Q: The target is a DUF4363 family protein from Trueperella pecoris, possibly just one domain of it: MDVQAWKAWLMAFAAIMGFAAGLANDRTDWKAYAQQLVNTRNEALVSGDWETLAALTIEESAARAEDARLIEWMKRNDVNVEAVSTQIVSVDVVSRRGPVLDVVSHQRGAYLAGDEGSHTGDRLCRRWYLNEGRLEEIRPCQDE

The starting design is a 79-residue minibinder: QIDLSNATQLLVRKKGKRYYLYVFYEDGALYIVVIPADDDDSDYARLYKVNEDGTATVTYIDEDGNEVKTEEVDGEIDQ

In silico complex, binder last:
Amino acid sequence: MDVQAWKAWLMAFAAIMGFAAGLANDRTDWKAYAQQLVNTRNEALVSGDWETLAALTIEESAARAEDARLIEWMKRNDVNVEAVSTQIVSVDVVSRRGPVLDVVSHQRGAYLAGDEGSHTGDRLCRRWYLNEGRLEEIRPCQDE
Amino acid sequence: QIDLSNATQLLVRKKGKRYYLYVFYEDGALYIVVIPADDDDSDYARLYKVNEDGTATVTYIDEDGNEVKTEEVDGEIDQ
């Protein structure tokens, strides 16, 4: 994916999000946004496209640093991602500032390869801290 | 015990062999659990811990999930 095209897409989506502050947040399709973000991320992982991965995160953020370390490890080990698919199941808005989202997903690397066995891969919940449409931090959802 | 329920699962290939990677971050370190995906591979599961300064360890994990041995490495799977 072209980094400039992703930036343009991100800027357009961010403009839609800011169209009518409170009303836009109430009507925003965060599930569609999250799905597009992970689709772009997964495509970048399969292609080894570091610039696209960086464009999805905030500069000097925890999310950026985590991605950089994973990519460095994969490059040093000559590891190529063969399969990853992420289906967003639900998104809850935890805070309108950022926003902060609780994102529930299926992630199924093994199933894309035709393997019936999965070591994990049911649902995960991740808390996404967004800033200007990009990931700043990802944490587990809060347990009760 | 390693909790993989919150790890990112990837299917990867290295030198023709397939592996499941389970990736998570904790306390500033990157953790990668590597499990052979092909039936003819007799290797242990491995846990890589990659620290912020780039140093790494590998821990070999038996079939019961217990840690057997830990070594300092440069992150190479087949060393």

Where does it sit?

A: Against the target's helix from Glu66 to Asn77, its strand from Asn80 to Val84, and a patch including Gln107 and Arg126. All structures and binding effects here are computed estimates awaiting experimental confirmation.

Q: Binder Leu30 rests on target Arg69 and Leu70, while loop residue Ile77 touches target Trp73 and Asn77. What happens to affinity with L30M/I77M?

A: Predicted affinity falls sharply, and no reliable pose emerges. Methionine is hydrophobic but more flexible, so shape may matter at one or both positions.

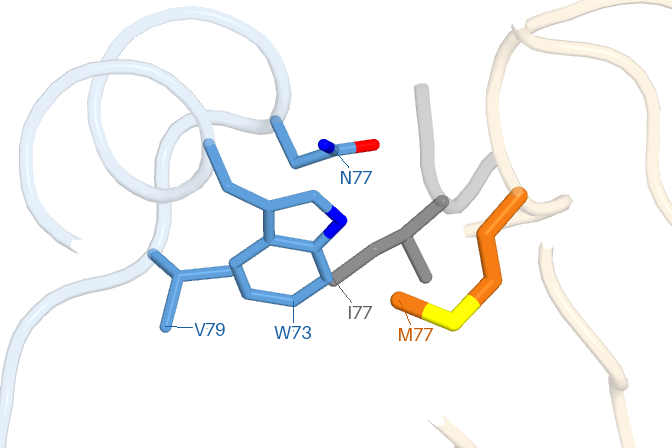
I77M beside target Trp73, Asn77 and Val79, with the old side chain gray, the new one orange and target residues blue. The close-ups each come from a single predicted structure, whose polar contacts are dashed; the text goes by what most predictions agree on, which may be fewer bonds.

Q: Tyr25, on the binder's second strand, lies against target Glu66 and hydrogen-bonds to its backbone. Does Y25D/I77L do anything to binding?

A: Yes, it greatly weakens predicted binding, leaving the placement uncertain. Aspartate would put a negative charge near Glu66, though Leu77 may also contribute.

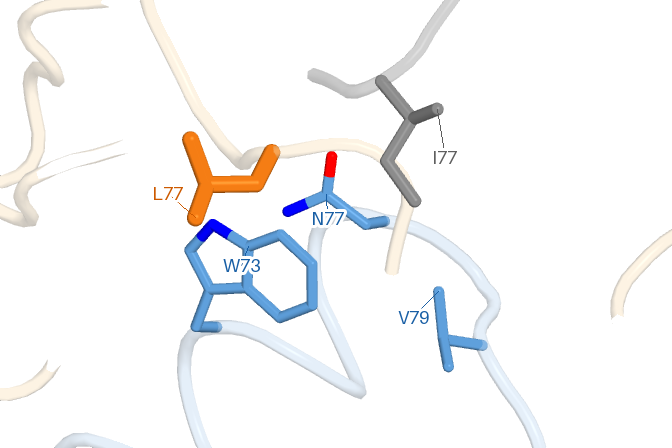
I77L overlaid on the earlier pose, near target Trp73, Asn77 and Val79.

Q: Lys14, on the binder's first strand, touches target Val79 and bonds to Asn77's backbone. Would K14H/Y25M outcompete the running best?

A: No, it is predicted to lose badly. His14 keeps the hydrogen bond but leaves Val79, while Met25 touches target Glu66 and Arg69 without tyrosine's bond. Either loss could matter.

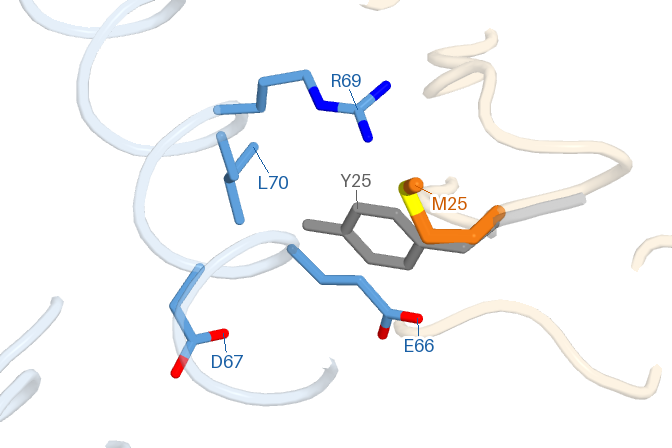
Y25M among target Glu66, Asp67, Arg69 and Leu70.

Q: Binder Thr8 touches target Gln107 and hydrogen-bonds to Arg126; the backbone of binder Asp74 bonds to target Arg76. Might T8Y/D74E make a weaker binder?

A: Not weaker, just about equivalent in the prediction, so the starting design stays. Tyr8 keeps Gln107 but loses the Arg126 bond, while Glu74 adds a salt bridge to Arg76. The effects may cancel.

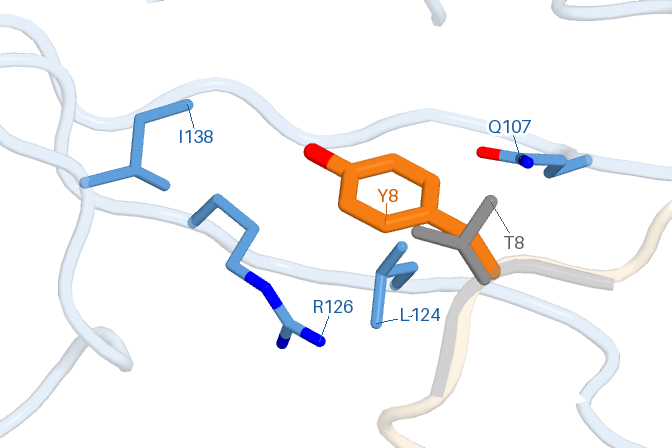
T8Y near target Gln107, Leu124 and Arg126.

Q: Binder Gln9 hydrogen-bonds to the backbones of target Gly109 and Ala110, and binder Ile77 leans on Trp73. How does affinity respond to Q9K/I77F?

A: Predicted affinity rises, and this mutant becomes the running best. Lys9 touches Ala110 and bonds through its backbone to target Gln107. Phe77 spreads across target Trp73, Asn77 and Val79, although some packing elsewhere is lost. The broad ring plausibly covers this patch better, but either substitution could be responsible.

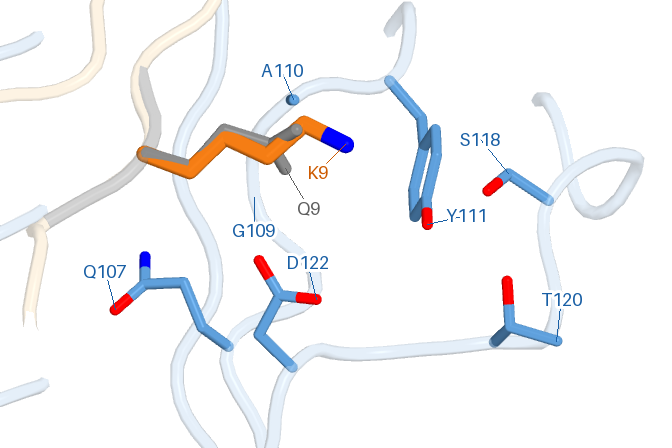
Q9K near target Gln107, Gly109, Ala110 and Tyr111.

Q: Binder Gly75 makes backbone hydrogen bonds to target Trp73 and Asn77. Does K9Q/G75V, which also replaces that lysine on Ala110, affect binding?

A: Yes, it weakens modelled binding. The backbone bonds survive and Val75 reaches target Arg76, but Gln9 lacks the Ala110 packing. That loss may be the cost, or valine may strain a loop suited to glycine.

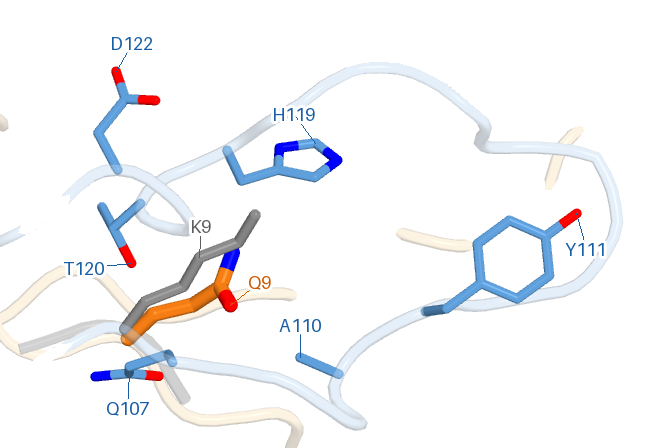
K9Q near target Gln107, Ala110 and Tyr111.

Q: Binder Asn6 bonds through its backbone to target Arg126, and Lys14 still meets target Asn77 and Val79. Would N6F/K14R outcompete the running best?

A: Plausibly not; the predictions look evenly matched, and neither substitution is kept. Both positions hold their contacts, probably because a backbone bond needs no particular side chain and arginine resembles lysine.

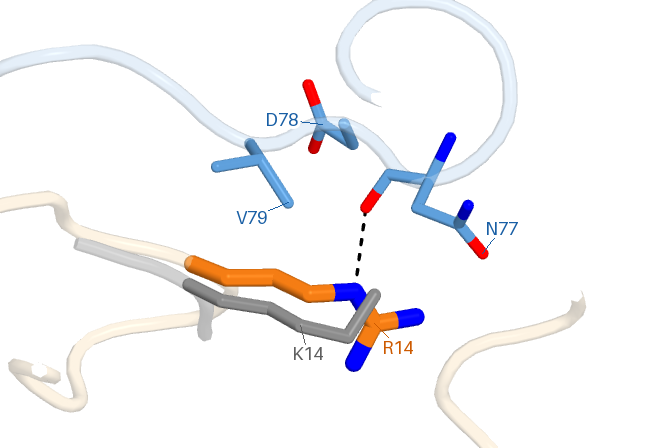
K14R beside target Asn77, Asp78 and Val79.

Q: Binder Tyr20 touches target Ala110, and Ile32, on the third strand, meets target Trp73. Is Y20R/I32E a weaker binder?

A: Yes, far weaker by prediction, with no dependable pose. Burying glutamate against tryptophan is probably costly, and losing the tyrosine ring may add to that.

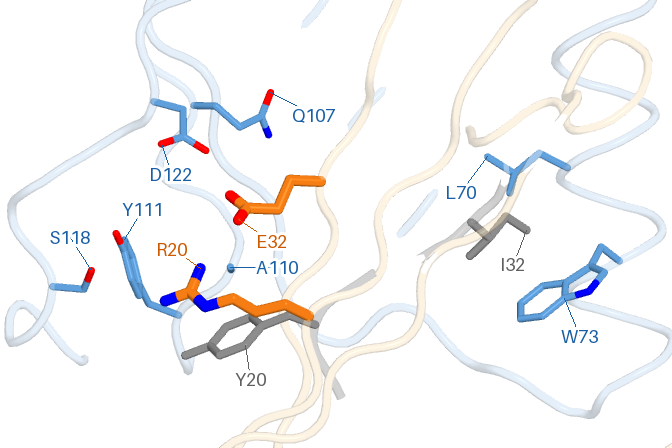
Y20R/I32E overlaid on the earlier pose, near target Leu70, Trp73, Ala110 and Tyr111.

Q: Binder Leu30 now rests on target Arg69, and Phe77 covers the Trp73 patch. What does L30Q/F77I do to affinity?

A: Computed affinity drops steeply, and the complex becomes uncertain. The starting design accommodates Ile77, which casts suspicion on polar Gln30, though removing the ring may hurt too.

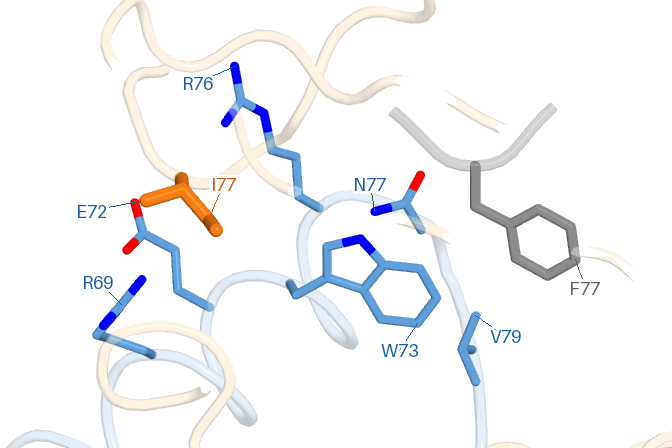
F77I overlaid on the earlier pose, near target Trp73, Asn77 and Val79.

Q: On the binder's third strand, Ala29 only grazes target Arg69, as Val34 does Trp73. Does A29V/V34N change binding at all?

A: Not really; it is predicted to be neutral and is not carried forward. Neither new residue keeps a consistent hold on the target, which may explain the tolerance despite some shifts in packing elsewhere.

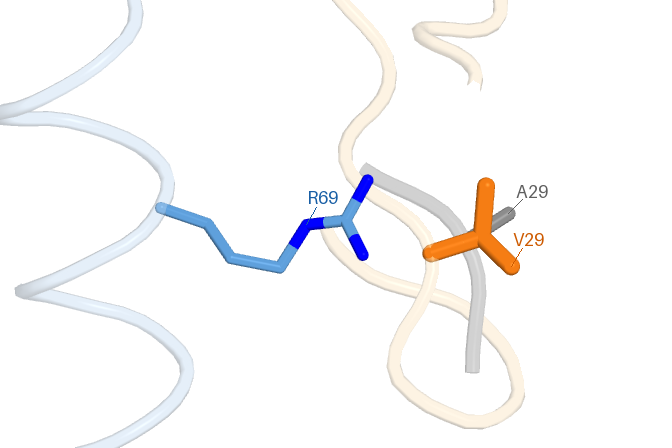
A29V beside target Arg69.

Q: Binder Ile32 presses on target Trp73, while binder Glu76 just brushes Asn77. Would I32A/E76N beat the running best?

A: No, it is expected to lose heavily, and it has no convincing placement. Alanine probably leaves a gap beside Trp73, but an effect of Asn76 cannot be excluded.

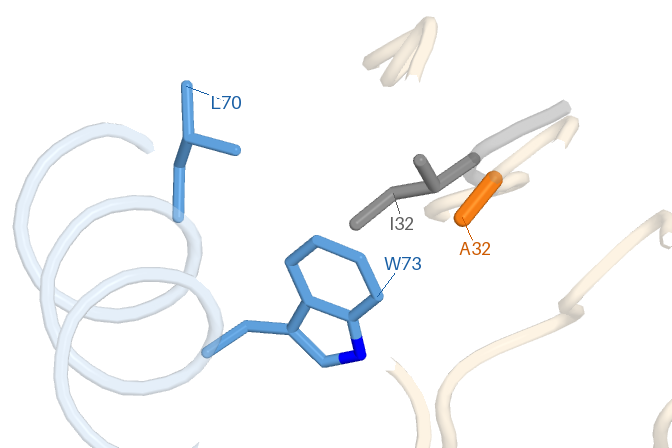
I32A overlaid on the earlier pose, near target Leu70 and Trp73.

Q: Binder Val12 nestles against target Val79, Asn80 and Val81. Its neighbor Arg13 pairs backbones with Asn80 and forms a salt bridge with target Glu82. Could V12L/R13E weaken the binder?

A: Yes, predicted binding is much weaker, with no trustworthy pose. Glutamate would turn attraction to Glu82 into repulsion, and the larger leucine may crowd the paired strands.

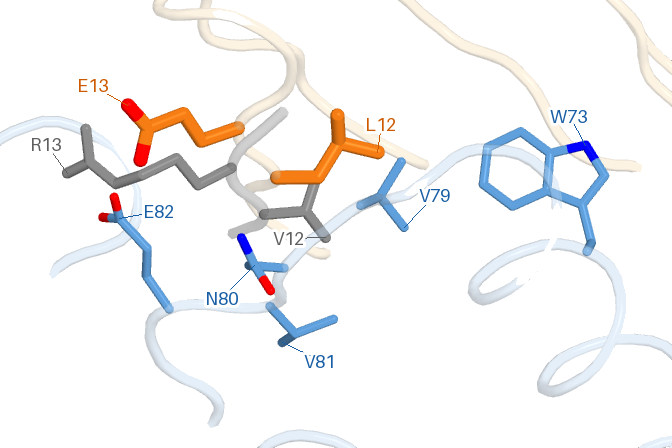
V12L/R13E near target Val79, Asn80, Val81 and Glu82.

Q: Binder Asn6 has its backbone bond to target Arg126, and Leu21 lightly touches target Trp73 and Val79. Where does affinity go with N6Q/L21E?

A: Predicted affinity falls. Gln6 adds a bond to target Arg123's backbone and contact with Leu124, but binder Thr8 loses its Arg126 bond. Glu21 still only skims Trp73 and Val79, and its charge may suit those nonpolar neighbors poorly.

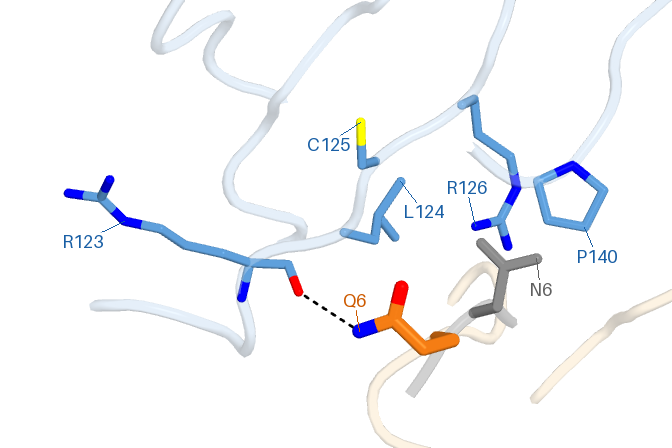
N6Q near target Arg123, Leu124 and Arg126.

Q: Binder Leu11 pairs backbones with target Glu82 and Ala83 and also contacts Ala110 and Leu112. Binder Tyr48 touches Trp73. Does L11I/Y48L matter for binding?

A: Yes, it severely weakens computed binding, and no clear pose remains. Isoleucine branches nearer the backbone and may fit that pocket badly, or the Trp73 patch may miss the tyrosine.

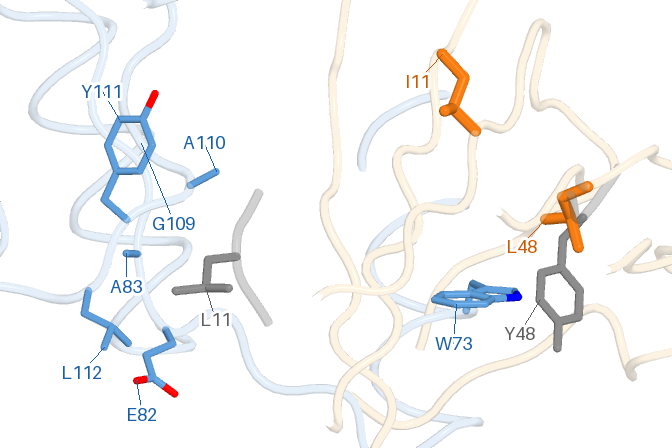
L11I/Y48L overlaid on the earlier pose, near target Trp73, Glu82, Ala83 and Leu112.

Q: Binder Tyr25 bonds to target Glu66's backbone, whereas binder Glu76 hardly reaches Asn77. Would Y25F/E76N win against the running best?

A: No, it is predicted to lose by a wide margin, with its position unresolved. Phenylalanine lacks the bonding hydroxyl, a plausible cause. However, both mutants containing E76N fare very poorly, so that substitution is also suspect.

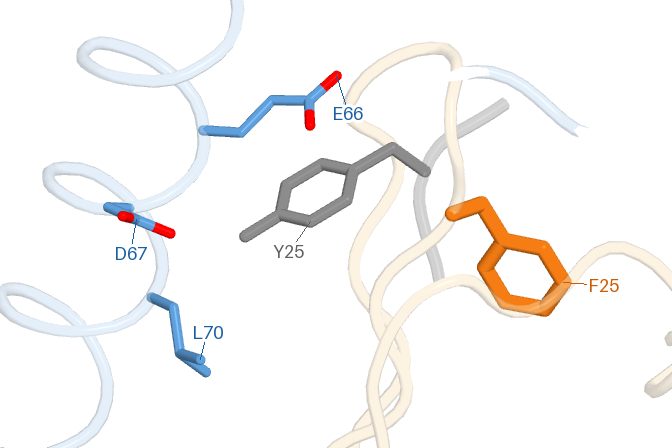
Y25F overlaid on the earlier pose, near target Glu66, Asp67 and Leu70.

Q: Binder Ile32 sits on target Trp73, and Val50, on the fourth strand, bonds through its backbone to target Arg69. Does I32L/V50I make a weaker binder?

A: Not weaker; it is predicted to be stronger and becomes the running best. Leu32 stays on Trp73, Ile50 keeps its bond and also reaches that ring, and binder Leu21 regains contact with it. Together the substitutions may enclose the tryptophan more snugly.

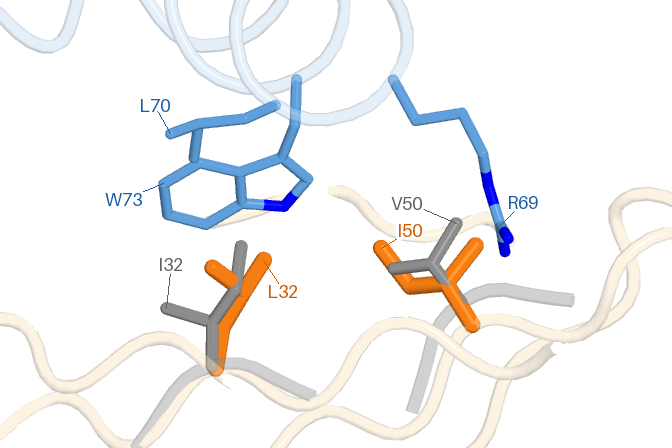
I32L/V50I near target Arg69, Leu70 and Trp73.

Q: Which design is best overall?

A: The one carrying Q9K/I32L/V50I/I77F, which has a confidently modelled interface and is predicted to bind far better than the start: QIDLSNATKLLVRKKGKRYYLYVFYEDGALYLVVIPADDDDSDYARLYKINEDGTATVTYIDEDGNEVKTEEVDGEFDQ

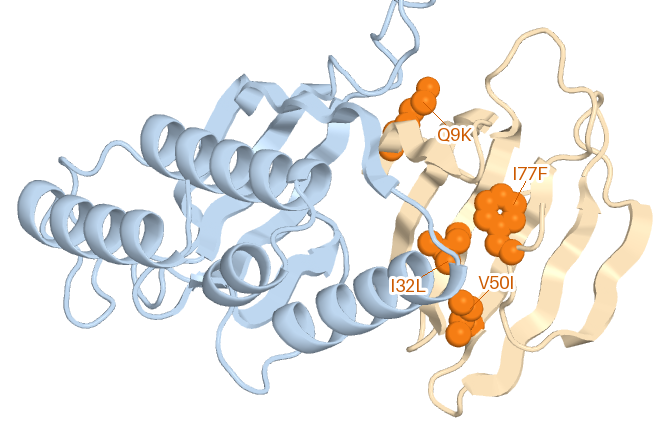
The final complex, with the target pale blue, the binder pale orange and the Q9K/I32L/V50I/I77F side chains as orange spheres.

Q: What does this target want from a binder?

A: The predictions favor hydrophobic cover around target Trp73, supplied by binder Leu21, Leu32, Ile50 and aromatic Phe77. They also favor a first strand paired with the target's, with Leu11 and Val12 for packing, positive Arg13 facing target Glu82, Lys9 against target Ala110, and lysine or arginine at 14. Along the target helix, they favor keeping binder Tyr25 with its hydroxyl, Leu30 and Gly75. Binder positions 6, 29 and 34 appear more forgiving.

They argue against acidic residues at binder positions 13, 21, 25 and 32, a small side chain at 32, a polar one at 30, and possibly asparagine at 76. Even conservative swaps at 11 and 12 look risky. Since every mutant carries two substitutions, each single-position preference remains an inference.